Reshaping a nanobody against a DUF2508 protein

The starting design is a 124-residue nanobody set against the helices of a DUF2508 family protein from Defluviitalea. All structures and binding outcomes here come from computation rather than measurement.

Target, possibly a single domain: MDLRTQWSSQYVHLDDQCLLSEIDKVKKDVESTQKWIEELENKKDSVEYLHKKMAKLAFGFAREKHQILSQEAHRRGLIS

Starting nanobody: QVQLQESGGGLVQAGGSLRLSCAASGRTSSIYVMGWFRQAPGKEREFVAAVMWSDGRAYYADSVKGRFTISRDNAKNTVFLQMNSLKPEDTAVYYCAGLYRVSSGGTESPVGYWGKGTQVTVSS

Predicted starting complex, target first:
Amino acid sequence: MDLRTQWSSQYVHLDDQCLLSEIDKVKKDVESTQKWIEELENKKDSVEYLHKKMAKLAFGFAREKHQILSQEAHRRGLIS
Amino acid sequence: QVQLQESGGGLVQAGGSLRLSCAASGRTSSIYVMGWFRQAPGKEREFVAAVMWSDGRAYYADSVKGRFTISRDNAKNTVFLQMNSLKPEDTAVYYCAGLYRVSSGGTESPVGYWGKGTQVTVSS
């Protein structure tokens, strides 16, 4: 199932405050996972570097979720 | 202490199935992503599958798509790998991997963990 389609159908039912709270939470996840990728890059010569693959997946997941939530908030006129 | 304990490995004929489990203990409220890697003799450890802990979204290496399924049970802090249609090239040590988000002073940092591995051998 396409993640965008699943998230879009869920988020149209959140009230405005819940939607904005979720956007803030996911924005922090995007920032955290981006930082994690950078930190793990410094471990290239160890098995710990391999965790970077999972951090990249987490970053992509959070970023797509943030985009979908922000699109709904923009549609409601809550953000520009 | 964080521990990742794999189980379910063994010897199986080509075309057969195995189900691997990995039970996590310690810092389990900090789990962000769980997954599986594998390492065949003489090769580098490679990604197999991962699952996002919060909502169960799964990701797969191309070589296992359609044959392997990753899932999790949040209540038991356990991640699973159902391996179907096994091939001799799937022979490897399979490692549970965990990426945890650990908070300190308001900053979240990644901490990665590995299990000790479980052998999967697929005979022709």

Numbering runs sequentially along each chain, with no antibody scheme. The binder's CDR3 loop covers target Trp36 and His51, while CDR2 rests on target Leu57 and Phe61. CDR1 and the framework also contribute, and several binder side chains converge on target Met54. Every swap is in the binder and is made on the current lead, initially this design.

1. Problem: Val33 sits against target Met54, Gly35 grazes it, and Tyr59 covers target Leu57. True or false: V33G, G35A and Y59E change predicted binding very little. Solution: False; it deteriorates sharply. The mutant cannot be placed reliably on the target. Removing valine and putting a charge beside leucine may strip away hydrophobic contact, though the swaps cannot be judged separately.

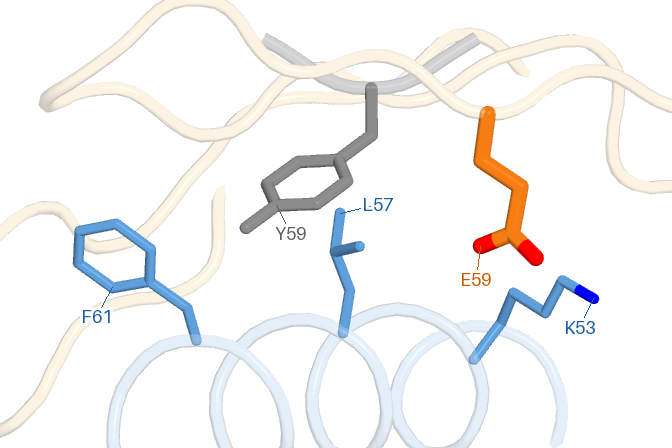
Y59E near target Lys53, Leu57 and Phe61, with the old side chain gray, the new one orange and target residues blue. The close-ups each come from a single predicted structure, whose polar contacts are dashed; the discussion ignores those that don't recur across predictions.

2. Problem: Val33 contacts target Met54, while Arg101 forms a salt bridge with target Asp29 and leans on Trp36. True or false: V33H with R101Y makes a weaker predicted binder. Solution: True, much weaker. No dependable pose emerges. Histidine may be too bulky and polar beside methionine, and tyrosine cannot replace arginine's charge.

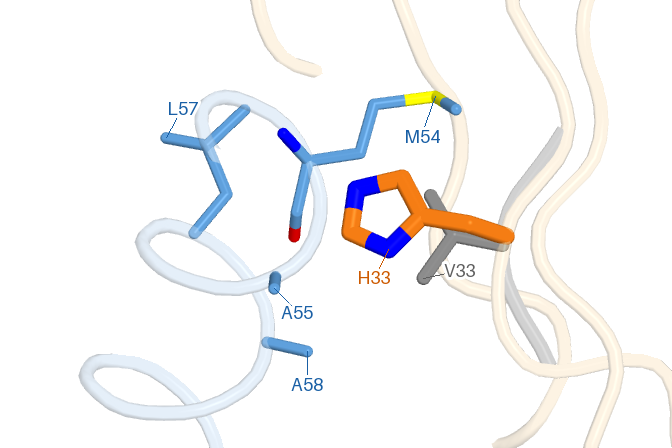
V33H laid onto the earlier design's pose, near target Met54, Ala55, Leu57 and Ala58.

3. Problem: Asp55 touches target Phe61, and Tyr113 hydrogen-bonds through its backbone to target His51. Do D55E and Y113R compromise predicted binding? Solution: No, they improve it, and this mutant becomes the current lead. Glu55 keeps the Phe61 contact and forms a salt bridge with target Lys65, plausibly thanks to its extra carbon. Arg113 retains the backbone bond, and binder Trp114 gains a hydrogen bond to His51.

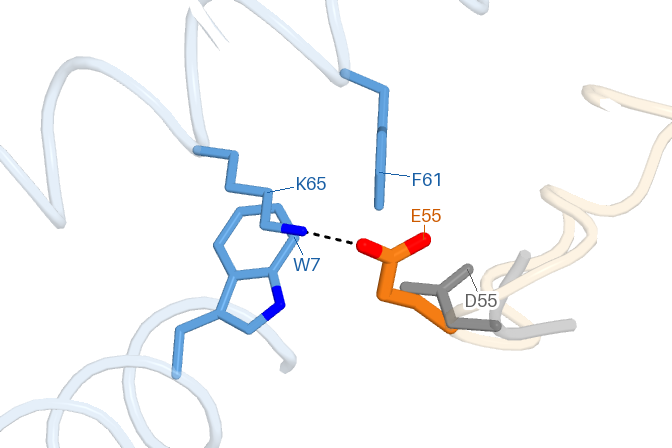
D55E beside target Trp7, Phe61 and Lys65.

4. Problem: Glu55 meets target Phe61 and Lys65, Pro110 lies against target Ser32, Thr33 and Trp36, and Arg113 bonds to target His51. Is predicted binding worse or better with E55D, P110A and R113Y? Solution: Far worse. Asp55 loses the salt bridge, Tyr113 only brushes His51, and Ala110 retains just Trp36. This is the starting design plus P110A, so the steep drop suggests that shrinking position 110 adds to the cost of the reversions.

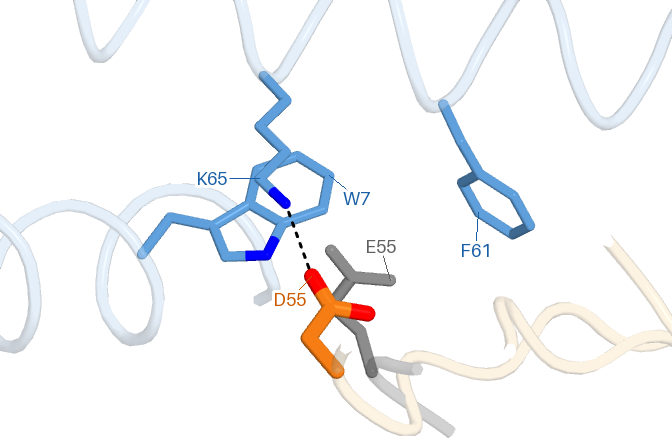
E55D beside target Trp7, Phe61 and Lys65.

5. Problem: Glu108 sits near the like charge of target Asp29, and Pro110 contacts target Ser32, Thr33 and Trp36. True or false: E108Q with P110F leaves predicted binding about the same. Solution: False; it improves, and both swaps carry forward. Neutral Gln108 hydrogen-bonds to Asp29 and Ser32. Phe110 keeps proline's partners and adds a backbone hydrogen bond to Trp36. Relieved repulsion and a broader nonpolar surface could both help.

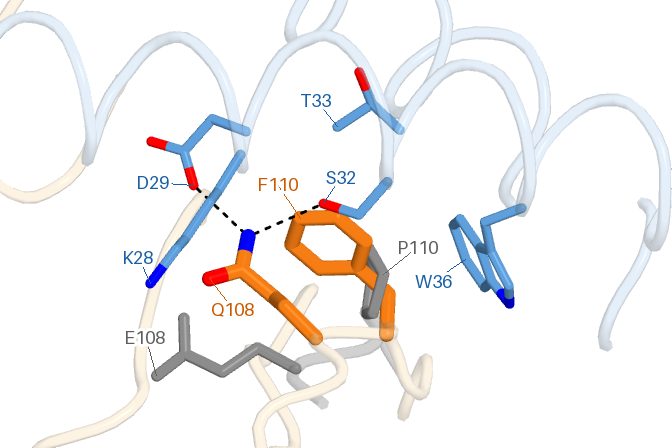
P110F and E108Q among target Lys28, Asp29, Ser32, Thr33 and Trp36.

6. Problem: Tyr32 touches target Asp29, Thr33 and Ala58, Ala97 meets target Met54, and Gly112 skims target Trp36 and His51. True or false: Y32L, A97S and G112H weaken predicted binding. Solution: True, severely. Ser97 hydrogen-bonds to His51 and His112 to Trp36, but Leu32 makes only faint contact, and binder Leu99 loses target His51, Met54 and Ala55. The new bonds apparently cannot repay the lost packing.

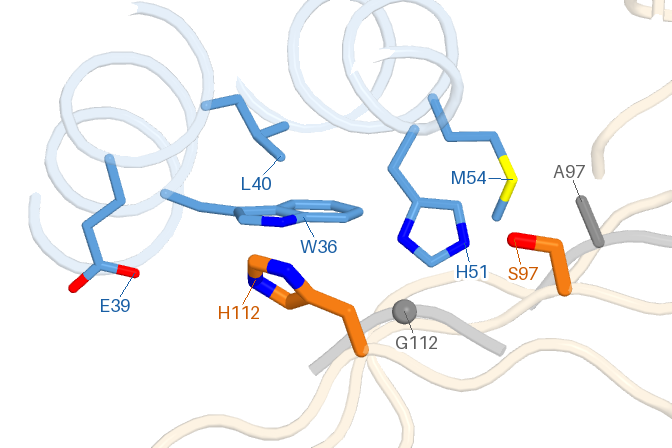
G112H and A97S near target Trp36, His51 and Met54.

7. Problem: Ala50 touches target Met54, and Gly112 lies just within reach of target Trp36 and His51. Do A50G and G112A compromise predicted binding? Solution: Yes, heavily. Ala112 gains contact with His51, but Gly50 lets go of the target, and binder Val33, Met52 and Glu55 each lose a partner. One methyl group removed may leave a hollow, while one added may crowd the fit.

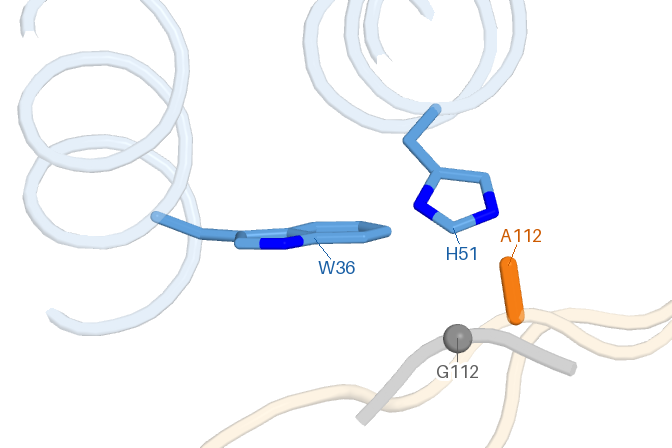
G112A beside target Trp36 and His51.

8. Problem: Gly98 grazes target His51 and Met54, while Gln108 hydrogen-bonds to target Asp29 and Ser32. Is predicted binding worse or better with G98S and Q108L? Solution: Worse. Ser98 adds no real contact. Leu108 rests against target Lys28 and Ser32 and makes a backbone bond to the serine, but the bond to Asp29 is gone. This polar patch probably suits an amide better.

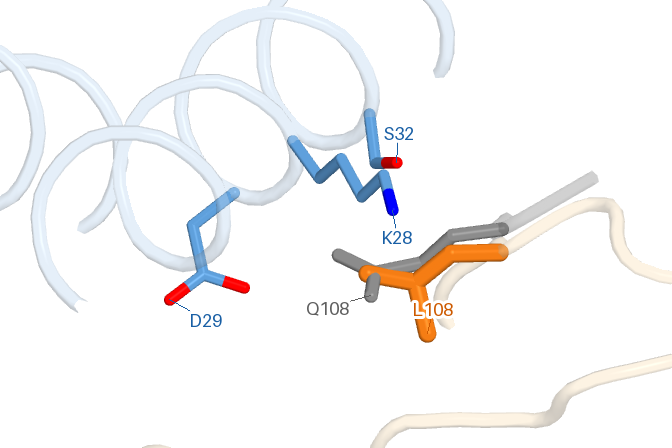
Q108L near target Lys28, Asp29 and Ser32.

9. Problem: Tyr32 contacts target Asp29, Thr33 and Ala58, Ser109 brushes target Ser32, and Gly112 brushes target Trp36 and His51. True or false: Y32I, S109Y and G112I hardly affect predicted binding. Solution: False; it deteriorates greatly. The pose shifts, and neither Ile32 nor Tyr109 holds a contact. Ile112 reaches Trp36, His51 and target Met54, while binder Ala50 and Ala97 lose Met54. The isoleucine may act as a wedge.

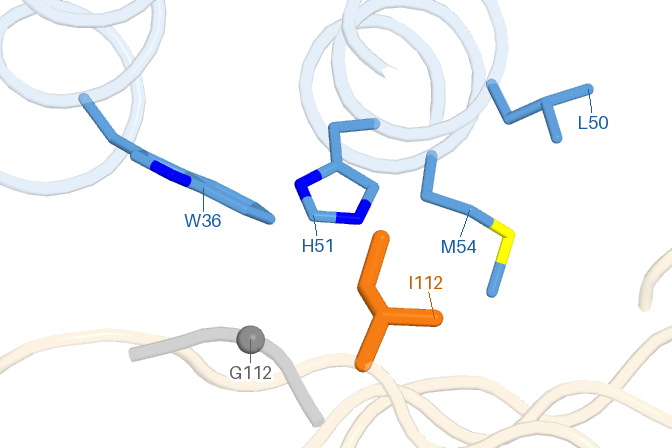
G112I among target Trp36, Leu50, His51 and Met54.

10. Problem: Gly98 lightly touches target His51 and Met54, Gly112 skims target Trp36 and His51, and Arg113's backbone bonds to His51. True or false: G98A, G112Y and R113Y make a weaker predicted binder. Solution: True, by a wide margin. Tyr112 contacts Trp36, His51 and Met54 and hydrogen-bonds to target Leu50's backbone, but Ala98 and Tyr113 are disengaged. Binder Ala50 and Ala97 again lose Met54, suggesting that bulk at 112 displaces existing contacts.

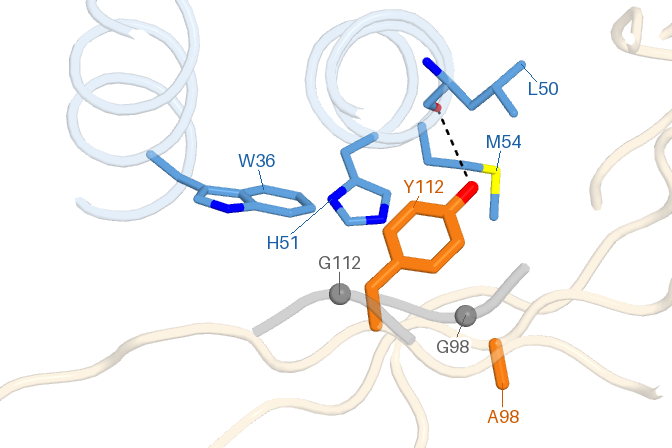
G112Y and G98A among target Trp36, Leu50, His51 and Met54.

11. Problem: Met52 covers target Ala58 and Phe61, Glu55 pairs with target Lys65, and Gln108 bonds to target Asp29 and Ser32. Do M52F, E55Q and Q108W compromise predicted binding? Solution: Yes, substantially. Phe52 adds target Leu57, and Trp108 spreads across target Lys25, Lys28 and Asp29, still hydrogen-bonding. Gln55 trades its salt bridge for a hydrogen bond to target Trp7. The lost charge pair may outweigh these gains, or the large rings may fit poorly.

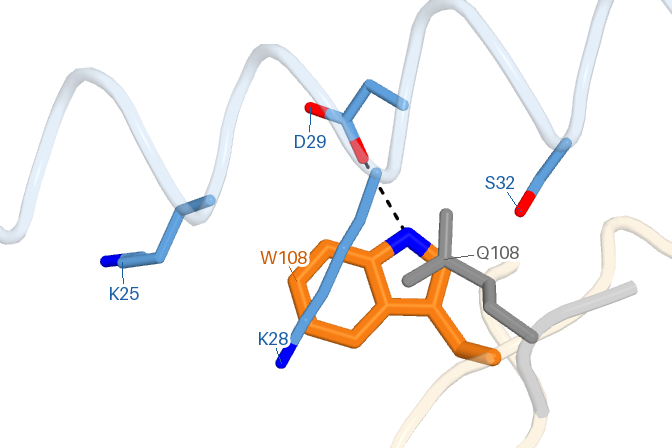
Q108W near target Lys25, Lys28, Asp29 and Ser32.

12. Problem: Tyr32 touches target Asp29, Thr33 and Ala58, Ser54 has no regular partner, and Arg113's backbone bonds to target His51. Is predicted binding worse or better with Y32F, S54R and R113Y? Solution: Better, and all three swaps enter the current lead. Phe32 keeps Asp29 and Ala58. Arg54 forms a salt bridge with target Glu22, a plausible gain despite the nearby positive charges of target Lys25 and Lys65. Tyr113 keeps the backbone bond, so arginine there seems dispensable.

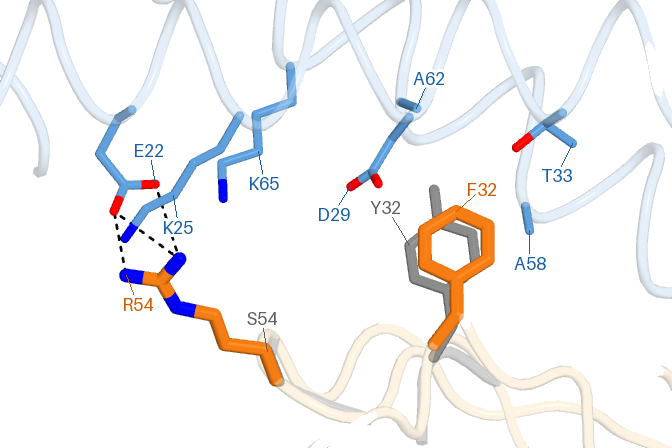
Y32F and S54R near target Glu22, Lys25, Asp29, Thr33, Ala58 and Lys65.

13. Problem: Glu55 engages target Phe61 and Lys65, and Ser109 now brushes target Trp36. True or false: E55V with S109I changes predicted binding very little. Solution: False; it falls steeply. The modelled placement becomes uncertain, so there are no new contacts to read. Valine cannot form the salt bridge, though the branched isoleucine might also disturb CDR3.

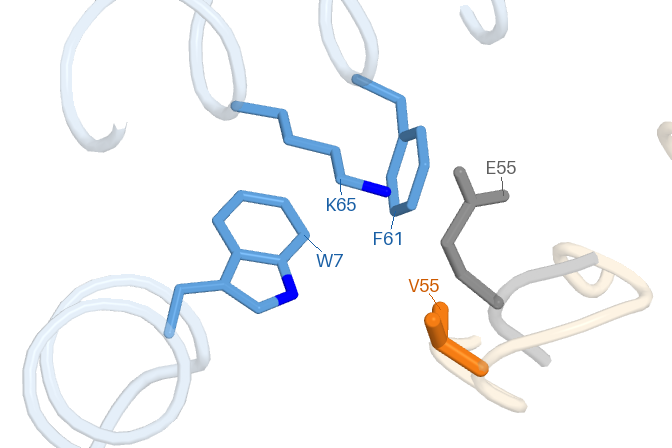
E55V beside target Trp7, Phe61 and Lys65.

14. Problem: Glu55 touches target Phe61 and pairs with Lys65, while Ala97 sits against target Met54. True or false: E55F with A97L weakens predicted binding. Solution: True, greatly. Phe55 touches both partners but offers no charge. Leu97 adds target His51, yet binder Phe110 and Tyr113 lose their backbone hydrogen bonds, hinting that the larger side chain pushes CDR3 out of place.

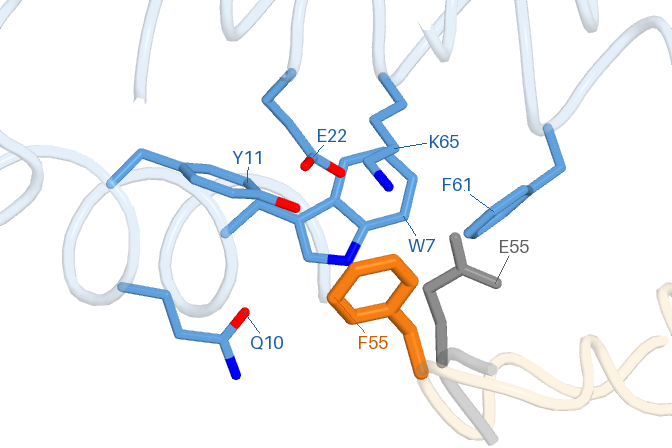
E55F near target Trp7, Glu22, Phe61 and Lys65.

15. Problem: Met52 lies over target Ala58 and Phe61, and Glu55 bridges to target Lys65. Do M52I and E55N compromise predicted binding? Solution: Yes, severely. No trustworthy arrangement of the complex appears. Asparagine is short and neutral, and branched isoleucine may follow the helix surface less well than flexible methionine.

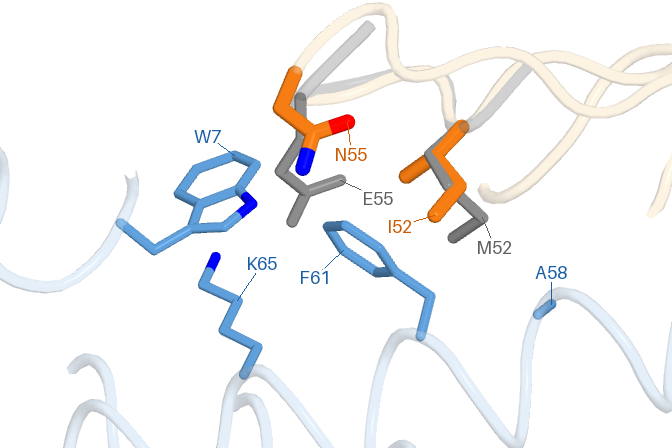
E55N and M52I laid onto the earlier design's pose, near target Trp7, Ala58, Phe61 and Lys65.

16. Problem: Arg57 rests on target Leu3 and Phe61, Ser109 grazes target Trp36, and Gly112 grazes Trp36 and target His51. Is predicted binding worse or better with R57S, S109T and G112E? Solution: Much worse. The mutant finds no convincing pose. Serine lacks arginine's reach, and glutamate brings bulk and charge to a seemingly tight spot; either could be responsible.

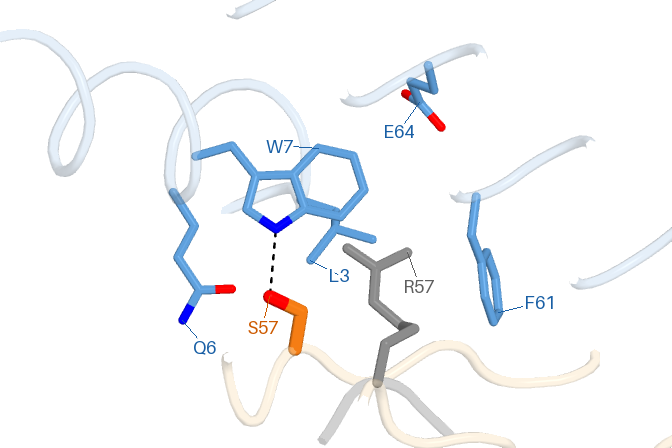
R57S near target Leu3, Trp7, Phe61 and Glu64.

17. Problem: Phe32 contacts target Asp29 and Ala58, and Tyr59 covers target Leu57. True or false: F32H with Y59V leaves predicted binding nearly unchanged. Solution: False; it deteriorates sharply. Val59 still reaches Leu57, but His32 only skims Ala58. Binder Val33 also loses Ala58, and binder Ala50 loses target Met54. Smaller side chains probably support this hydrophobic face less well.

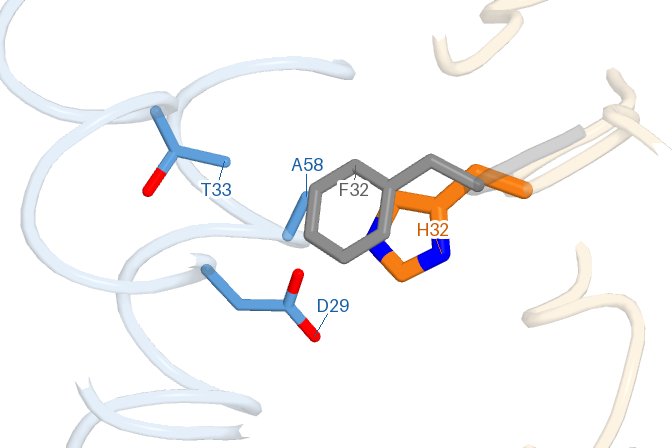
F32H near target Asp29, Thr33 and Ala58.

18. Problem: Arg54 pairs with target Glu22, Tyr59 touches target Leu57, and Leu99 sits against target Trp36 and Ala55. True or false: R54P, Y59I and L99R make a weaker predicted binder. Solution: True, far weaker. Ile59 keeps Leu57, but Pro54 makes no lasting contact and Arg99 retains only Trp36. Losing a salt bridge while putting a charge into nonpolar surroundings is a likely explanation.

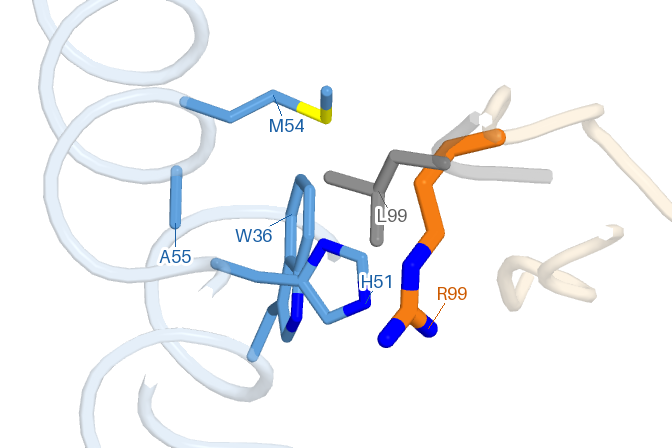
L99R among target Trp36, His51, Met54 and Ala55.

The best design overall is mutant 12, which carries Y32F, S54R, D55E, E108Q and P110F. It is predicted to bind far better than the starting design, with a confidently modelled interface.

Final nanobody: QVQLQESGGGLVQAGGSLRLSCAASGRTSSIFVMGWFRQAPGKEREFVAAVMWREGRAYYADSVKGRFTISRDNAKNTVFLQMNSLKPEDTAVYYCAGLYRVSSGGTQSFVGYWGKGTQVTVSS

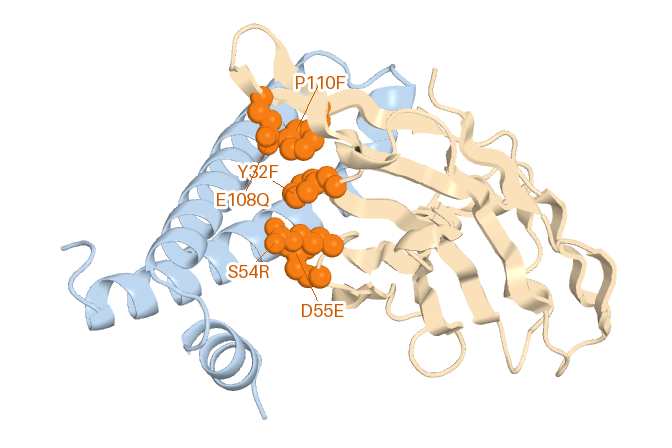
The final complex, with the target pale blue, the binder pale orange and side chains that differ from the start as orange spheres.

What does this target want? Since the swaps came in groups, individual preferences remain inferences. The predictions favor a close-fitting hydrophobic center: binder Val33, Phe37, Ala50 and Ala97 around target Met54, with binder Leu99 and Phe110 against target Trp36. They favor aromatic rings at binder positions 32 and 59, and keeping binder Met52 and Arg57 over target Phe61. Binder Trp114 holds target Val47, Leu50 and His51, while position 113 bonds through its backbone with either tyrosine or arginine.

Around that center, the predictions favor matched polar partners: binder Glu55 for target Lys65, Arg54 for target Glu22, and Arg101 and neutral Gln108 for target Asp29. They disfavor shortening or neutralizing binder Glu55, placing charges on the hydrophobic face, and enlarging binder Ala97, Gly98 or Ser109. Every mutant that replaces binder Gly112 is predicted to bind far worse, even when the new side chain gains contacts, so that space seems best left open.